# Shaping an antibody interface against phage protein GP46

The site on phage protein GP46 posed a mixed chemical problem. Across its helices, loops and a short stretch of strand, hydrophobic side chains lay among amides and charged groups, so an antibody had to cover nonpolar surface without stranding polar atoms. All structures and outcomes described here were computed, not measured.

Target sequence: MDVLIDPTTADYAGQRITTLANAVYLRLKTPLGSYWADPTLGSRLHELQREKDLTRVYTLARQYAEQALVPLIEDGRAQRITVTATRLQPGRCLLHVSVVDQGGVEQIFTHHVKVA

Starting antibody Fv: VH: EVQLLESGGGLVQPGGSLRLSCAASGFTFSDYDMSWVRQAPGKGLEWVSSIRYNGGDTYYADSVKGRFTISRDNSKNTLYLQMNSLRAEDTAVYYCARRGGPGGGSYHHMDVWGQGTTVTVSS VL: QAVLTQPASLSASPGASASLTCTLRSGFSVALFSIYWYQQKPGSPPQYLLRYYSDSNKQQGSGVPSRFSGSKDASANAGILLISGLQSEDEADYYCMIYTVSSRVFGGGTKLTVL

Folding the sequences together gives this model.
């Protein structure tokens, strides 16, 4: 049983969380390649702090998040994923992630990314 | 036997419209996601559009967004592609393809393809 | 910049092996994607061959001979289709594909000639 970790609030609610919610969080938060046991875990989102082309940084954020979450579709935990990236303010990107599991149940996640 | 048969191709002027159909047989059509894939003469494959088994979600390549509309009629076992504002670069053989596996399966290959219907956009 | 790049042509002798590469553009990591492979013979629609994600997560298409196999070269950021024991009927165009959640993207294709 996993503890829900909300990256936008950093809150430990003490409630049970779904494996899917924990998997989404870890795949977005973990730098790709940093976890020795699973080199496919993670994202390139951390690289966007150094991206200087502000016109494309939000496109890259969406792409990197999509890439990090593809394995959830490949292993059958999700049937559909939708990612949008929006500007909160200079240097801050908000990712909205919708995940529909194999039973058709939608869960929505938000993830803050430090960019340029 | 599982079959997909495309129709509706032809010669059309730039700016014109065509509607392609794909008749499905030999399987439960309403269980399968469907796609259109095109191939320009002498060129490679290009994914065009996909639609969920229940018609609830549609997806388009950037090159056709706003001009093409995918739809399906599960009561008639038929997939459609409405193509508007056609351009010379839309000239291709258009294939109807079925995603491998029913419903929300984990794999995204296309396991059954039709023979294609030819669309030519020329003045 | 193309997302997937394949060499335009490749030749190999009957009985030999051919290694067809599918290189992902910078900004895409081959580690994250299943690489799907299709074969297309002249005048025919494509046919699905196989998918490779990892050695423990792969799938052979129905009726596809085991001499077709997939792998990845992480240092080259590439998927690989290996065809061993080449036969004359293996002469065809070969396409790779990835699923990016919002779309499907094909490579430009490789024409394999068996001499």
């Amino acid at each position: 049983m996993d503890v829900l970790i909300d990256p936008t609030t950093a809150d430990y609610a003490g409630q049970r969380i779904t494996t899917l919610a924990n998997a989404v969080y870890l795949r977005l938060k973990t730098p790709l390649g940093s976890y020795w046991a699973d080199p496919t875990l993670g994202s390139r989102l951390h690289e966007l702090q150094r991206e200087k082309d502000l016109t494309r940084v939000y496109t890259l954020a969406r792409q990197y998040a999509e890439q990090a979450l593809v394995p959830l579709i490949e292993d059958g935990r999700a049937q559909r994923i939708t990612v949008t990236a929006t500007r909160l303010q200079p240097g801050r990107c908000l990712l909205h992630v919708s995940v529909v599991d194999q039973g058709g149940v939608e869960q929505i996640f938000t993830h803050h990314v430090k960019v340029a | 036997e599982v079959q997909l048969l495309e129709s509706g191709g032809g010669l059309v002027q730039p700016g014109g419209s065509l509607r392609l159909s794909c008749a499905a047989s030999g399987f439960t059509f309403s269980d399968y996601d469907m796609s259109w894939v095109r191939q320009a003469p002498g060129k490679g494959l290009e994914w065009v559009s996909s639609i969920r088994y229940n018609g609830g979600d549609t997806y388009y390549a950037d090159s056709v967004k706003g001009r093409f509309t995918i739809s399906r009629d599960n009561s008639k076992n038929t997939l459609y592609l409405q193509m508007n504002s056609l351009r010379a670069e839309d000239t291709a053989v258009y294939y109807c393809a079925r995603r491998g596996g029913p419903g929300g399966g984990s794999y995204h290959h296309m396991d059954v393809w039709g023979q294609g219907t030819t669309v030519t956009v020329s003045s | 910049q193309a997302v997937l790049t394949q060499p335009a042509s490749l030749s190999a002798s009957p009985g030999a092996s051919a290694s067809l590469t599918c290189t992902l553009r910078s900004g895409f990591s081959v580690a994250l994607f299943s690489i799907y492979w299709y074969q297309q013979k002249p005048g025919s629609p494509p046919q699905y061959l196989l998918r490779y994600y990892s050695d423990s997560n792969k799938q052979q298409g129905s009726g596809v001979p085991s001499r077709f196999s997939g792998s990845k070269d992480a240092s080259a950021n590439a998927g690989i289709l290996l065809i061993s024991g080449l036969q004359s009927e293996d002469e065809a165009d070969y396409y790779c594909m990835i699923y990016t959640v919002s779309s499907r993207v094909f490579g430009g294709g490789t024409k394999l000639t068996v001499l």

Residues are numbered sequentially along each chain, not by an antibody convention. Each variant was compared with the template, the best design up to that point.

## 1. Heavy Ser106 to Lys, light Tyr53 to Leu

This variant showed essentially unchanged predicted binding and was not kept. Heavy Ser106 had grazed target Ile73 and Glu74, whereas lysine lay against target Asp75. Light residue 53 exchanged target Pro71 for Thr40, and heavy His108 lost its packing on target Ile73. Gains and losses may have cancelled.

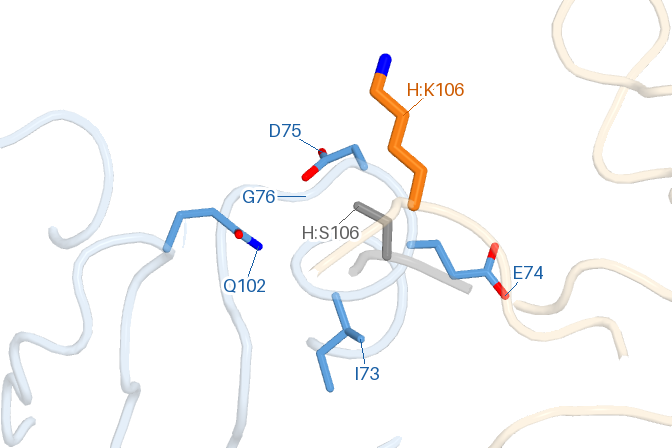
Heavy Ser106 to Lys near target Ile73, Glu74 and Asp75, with the old side chain gray, the new one orange and the target blue. Only one of the repeated predictions is pictured each time, with dashes for its possible hydrogen bonds; the text follows the consensus of the predictions, so the two can differ.

## 2. Light Ser29 to Gly, light Tyr99 to Ala

Relative to the template, these substitutions greatly weakened the predicted association. Light Ser29 had only brushed target Leu32, but light Tyr99 had covered target Ile73. Alanine may have left that hydrophobic side chain exposed, although no reliable structure emerged to confirm this.

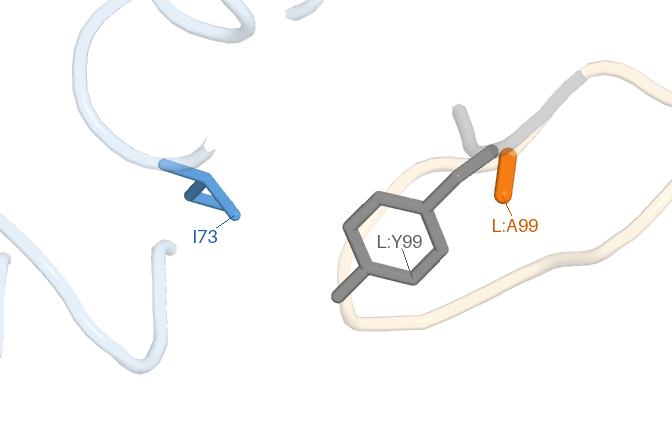
Light Tyr99 to Ala beside target Ile73, superposed on the template's pose.

## 3. Heavy Asp57 to Leu, light Gly27 to Lys

With this pair, the antibody was predicted to bind far less tightly. Heavy Asp57 had lightly touched target Arg80, and the light Gly27 backbone had hydrogen-bonded to target Arg44. Removing an acid near one arginine and adding a base near another was plausibly unfavorable, but the variant could not be placed confidently.

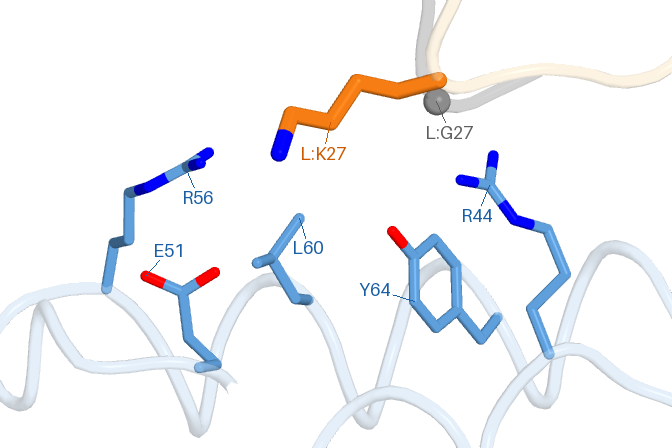
Light Gly27 to Lys near target Arg44, Arg56 and Tyr64, superposed on the template's pose.

## 4. Heavy Arg52 to Thr, heavy Gly104 to Thr, light Phe28 to Asn

These substitutions seemed to strongly disfavor the modelled complex, leaving its geometry uncertain. Light Phe28 had rested on target Gln67, heavy Gly104 had skimmed target Gln79, and heavy Arg52 had made no steady contact. Losing the aromatic ring may have mattered, but its effect was not isolated.

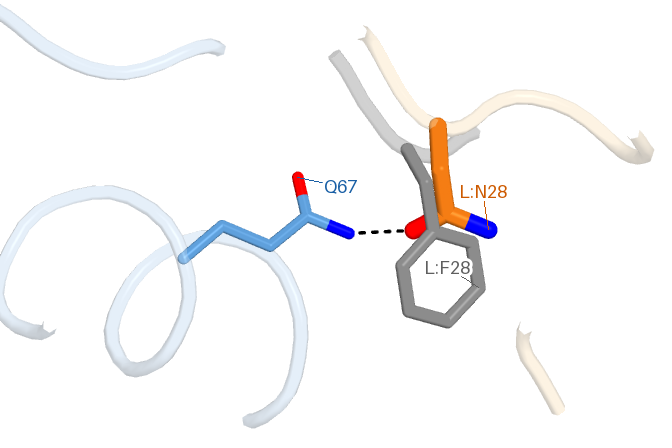
Light Phe28 to Asn beside target Gln67.

## 5. Heavy Gly104 to Asp, light Ser102 to Thr

This variant showed sharply reduced predicted binding and no dependable pose. Both original contacts were marginal: heavy Gly104 with target Gln79, and light Ser102 with target Arg62 and Glu66. They did not explain so large a loss.

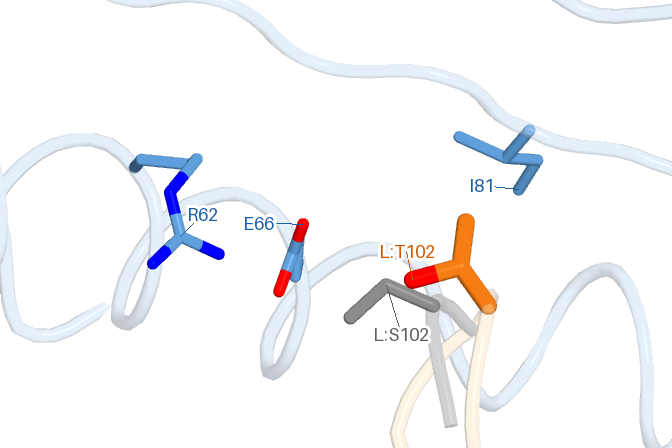
Light Ser102 to Thr near target Arg62 and Glu66, superposed on the template's pose.

## 6. Light Leu32 to Thr, light Phe33 to Gln

Relative to the template, this pair severely weakened the computed association. Light Leu32 had packed against target Leu32, Thr40 and Gln67, and light Phe33 against target Gln67 and Val70. Smaller, polar replacements probably covered this patch poorly, though their positions were unresolved.

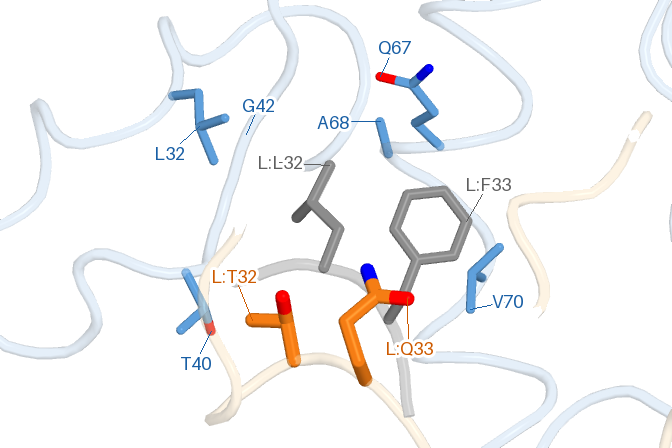
Light Leu32 to Thr and Phe33 to Gln near target Leu32, Thr40, Gln67 and Val70.

## 7. Light Ala31 to Leu, light Phe33 to Thr, light Tyr36 to Ala

With these changes, the antibody was expected to bind much less tightly, and no trustworthy pose resulted. Light Ala31 and Tyr36 had made glancing contacts with target Thr40 and Glu74, respectively. Removing the light Phe33 ring from target Gln67 and Val70 was again a plausible cause.

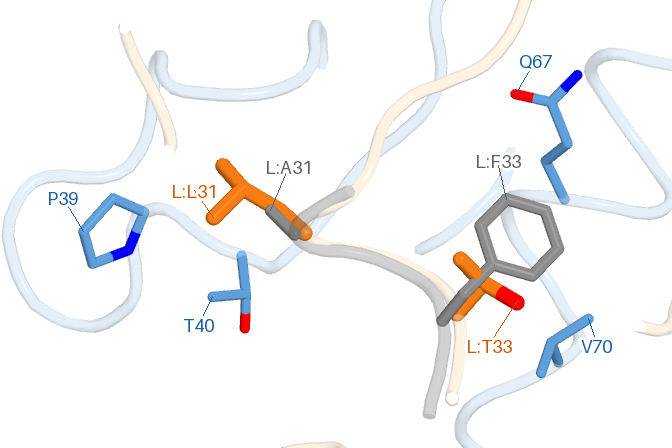
Light Phe33 to Thr and Ala31 to Leu near target Thr40, Gln67 and Val70.

## 8. Heavy Tyr59 to Asp, light Phe33 to Ser

This pair seemed to disfavor complex formation in the prediction, which gave no firm geometry. Heavy Tyr59 had scarcely reached target Arg80, so suspicion fell on the loss of light Phe33 packing, although that residue was never changed alone. The starting design remained the template.

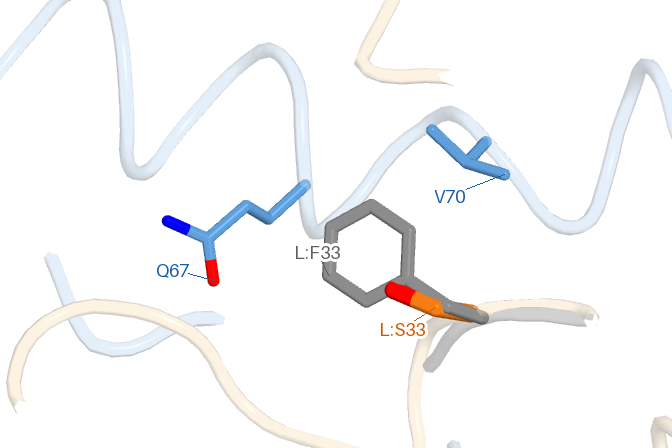
Light Phe33 to Ser beside target Gln67 and Val70.

## 9. Heavy Ser106 to Pro, light Phe28 to Ser, light Tyr99 to Leu

This variant showed greatly improved predicted binding and became the template. Light Leu99 kept the tyrosine's contact with target Ile73 and added Glu74. Heavy Pro106 packed against target Asp75, while light Ser28 only grazed target Arg44 and Gln67. Heavy Arg52, Asp57 and Tyr59 all engaged target Gln79, although light Leu32 left target Thr40 and light Ser34 lost its hydrogen bond to target Glu74.

A compact leucine and a loop stiffened by proline may have seated the heavy chain better, but no single substitution could be credited.

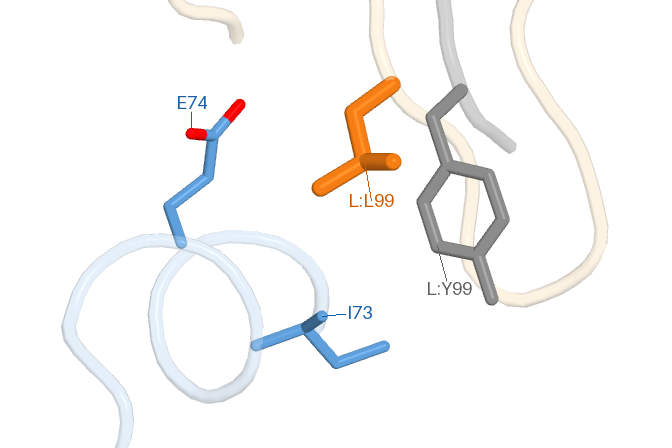
Light Tyr99 to Leu beside target Ile73 and Glu74.

## 10. Heavy His108 to Tyr, light Val101 to Ile

Relative to the new template, these substitutions greatly weakened the modelled association. Heavy His108 had hydrogen-bonded to the target Ile73 backbone and lain against Glu74, while light Val101 had nestled among target Glu66, Ile73 and Ile81. Both replacements were larger, suggesting crowding, though no reliable structure showed it.

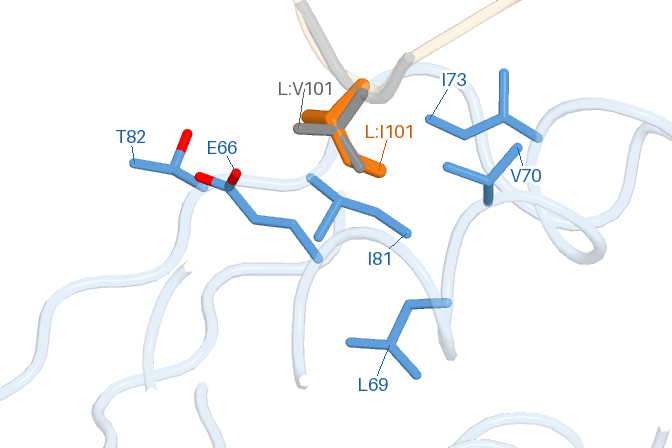
Light Val101 to Ile among target Glu66, Ile73 and Ile81, superposed on the template's pose.

## 11. Heavy Tyr59 to Trp, light Ser28 to Arg

With this pair, the antibody was predicted to bind less tightly. Light Arg28 gained packing on target Gln67, and heavy Trp59 still lay against target Arg80. However, heavy residues 57 and 59 both lost hydrogen bonds to target Gln79, which may have outweighed the added contact. The template stood.

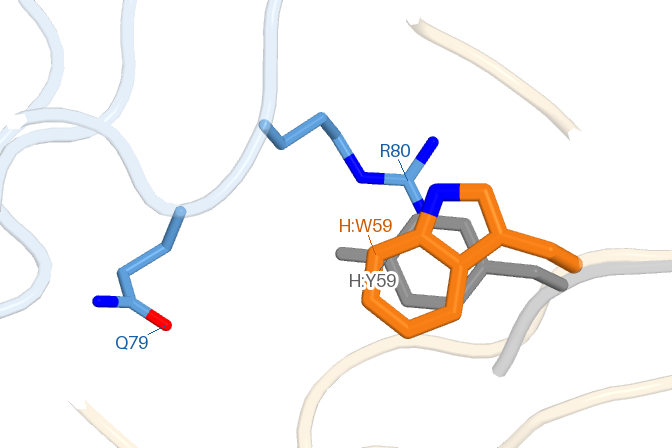
Heavy Tyr59 to Trp beside target Gln79 and Arg80.

## 12. Heavy Gly101 to Thr, light Gly27 to Leu

These substitutions seemed to favor the computed complex and were carried forward. Heavy residue 101 made no steady contact before or after, but heavy Tyr107 gained packing on target Glu74. Light Leu27 kept the glycine's backbone hydrogen bond to target Gln67 and added one to Arg44. Replacing flexible glycines may have steadied either loop.

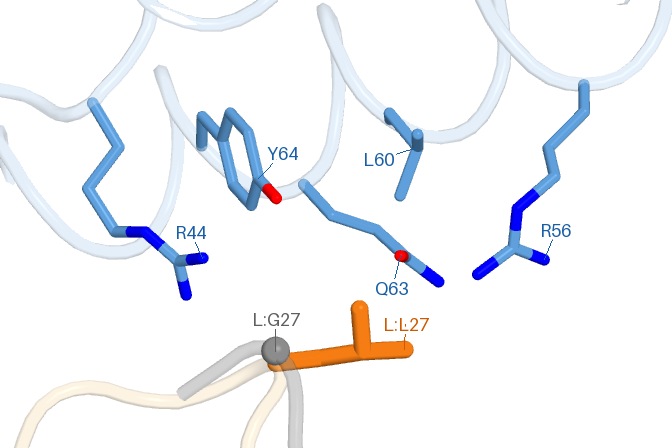
Light Gly27 to Leu near target Arg44, Gln63 and Tyr64.

## 13. Light Ser28 to Phe, light Ser54 to Thr

This variant showed improved predicted binding and became the template. The restored light Phe28 covered target Gln67, and light Thr54 brushed target Thr40, where serine had made no lasting contact. Light Leu27 now packed against target Gln63 and Tyr64, and light Phe33 against target Val70, suggesting a closer fit of the whole CDR-L1 loop.

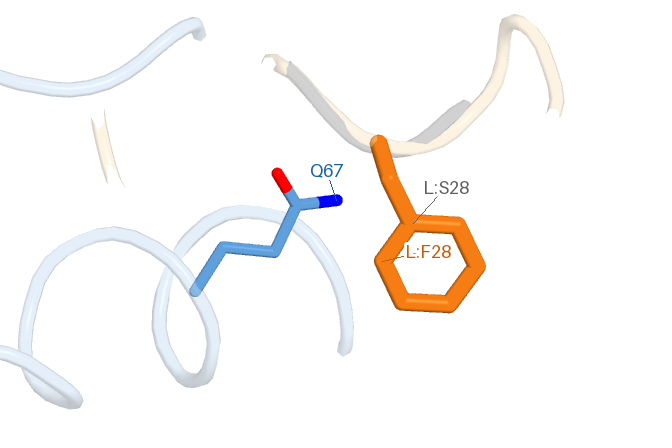
Light Ser28 to Phe beside target Gln67.

## 14. Heavy Tyr59 to Asp, light Ser29 to His

Relative to the template, this pair hardly altered the predicted association and was not kept. Heavy Tyr59 had by now only grazed target Gln79 and Arg80, whereas aspartate formed a salt bridge with Arg80. Light His29 retained the backbone hydrogen bond to target Gln67 and added packing on target Leu32 and Arg44. The cost of stripping water from polar groups may have offset these gains.

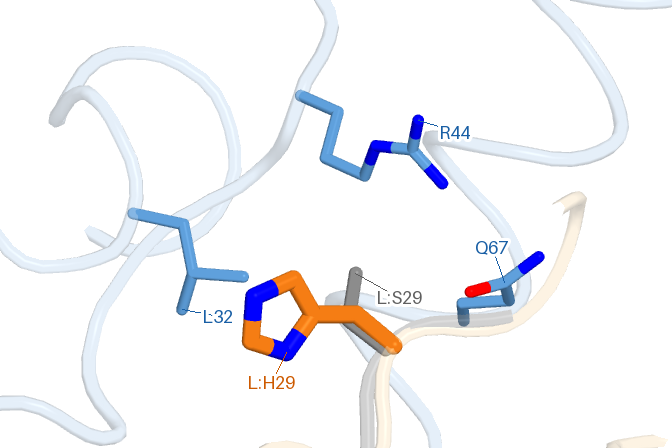
Light Ser29 to His near target Leu32, Arg44 and Gln67.

## 15. Heavy Gly104 to Tyr, light Ser34 to His, light Thr54 to Gln

With these changes, the antibody was expected to bind about as tightly, so the template stayed. Heavy Tyr104 and light His34 replaced faint contacts with packing on target Gln79 and Glu74, respectively, while light Gln54 remained peripheral. Heavy His108 also gained contact with target Glu74. Perhaps balancing this, heavy Arg52 lost its hydrogen bond to target Gln79, and light Phe33 left target Val70.

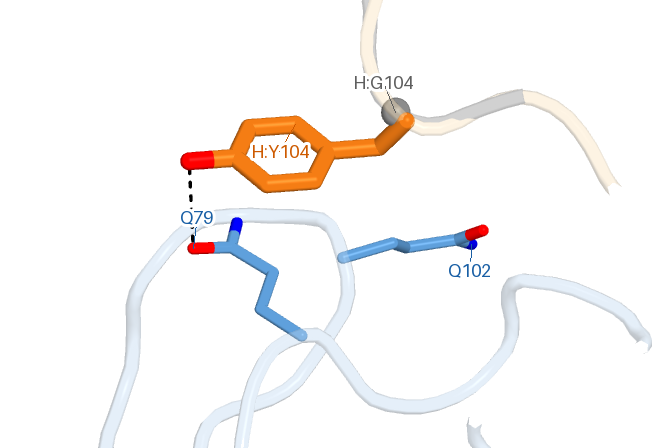
Heavy Gly104 to Tyr near target Gln79 and Gln102.

## What the predictions favored

Variant 13 was the best overall, with a confidently modelled interface and far better predicted binding than the start. It carried the substitutions to heavy Thr101 and Pro106 and to light Leu27, Thr54 and Leu99.

Final sequence: VH: EVQLLESGGGLVQPGGSLRLSCAASGFTFSDYDMSWVRQAPGKGLEWVSSIRYNGGDTYYADSVKGRFTISRDNSKNTLYLQMNSLRAEDTAVYYCARRGTPGGGPYHHMDVWGQGTTVTVSS VL: QAVLTQPASLSASPGASASLTCTLRSLFSVALFSIYWYQQKPGSPPQYLLRYYTDSNKQQGSGVPSRFSGSKDASANAGILLISGLQSEDEADYYCMILTVSSRVFGGGTKLTVL

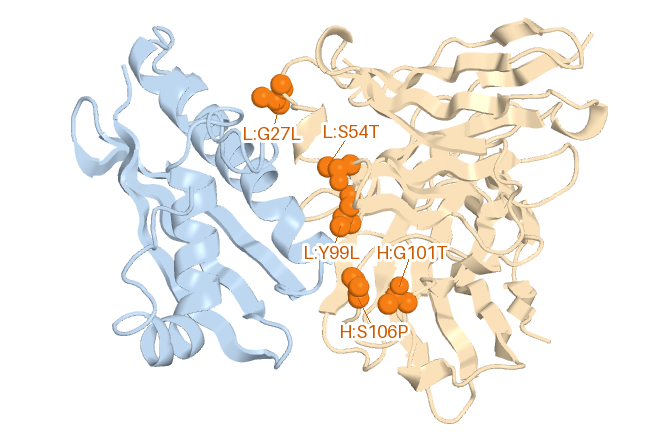
The final complex, with the target pale blue, the antibody pale orange and side chains that differ from the start as orange spheres.

The predictions favored hydrophobic light-chain residues along the target helix: Leu27, Phe28, Leu32 and Phe33 around target Gln67, and aliphatic Leu99 and Val101 against target Ile73. Light Phe28 was dispensable in one improved variant, whereas every variant lacking light Phe33 fared worse.

Polar partners surrounded this core. Heavy Arg52 hydrogen-bonded to target Gln79, heavy Asp57 paired with target Arg80, and the CDR-L1 backbone engaged target Arg44 and Gln67. Light Tyr36 and Tyr53 hydrogen-bonded to target Glu74 and Thr40, respectively, while heavy Pro106 and Tyr107 packed on target Asp75.

Although the substitutions were always tested in combination, the predictions argued against polar residues at light 32 and 33, lysine at light 27, alanine at light 99, and enlarging heavy 108 and light 101 together. Extra contacts alone did not guarantee better predicted binding.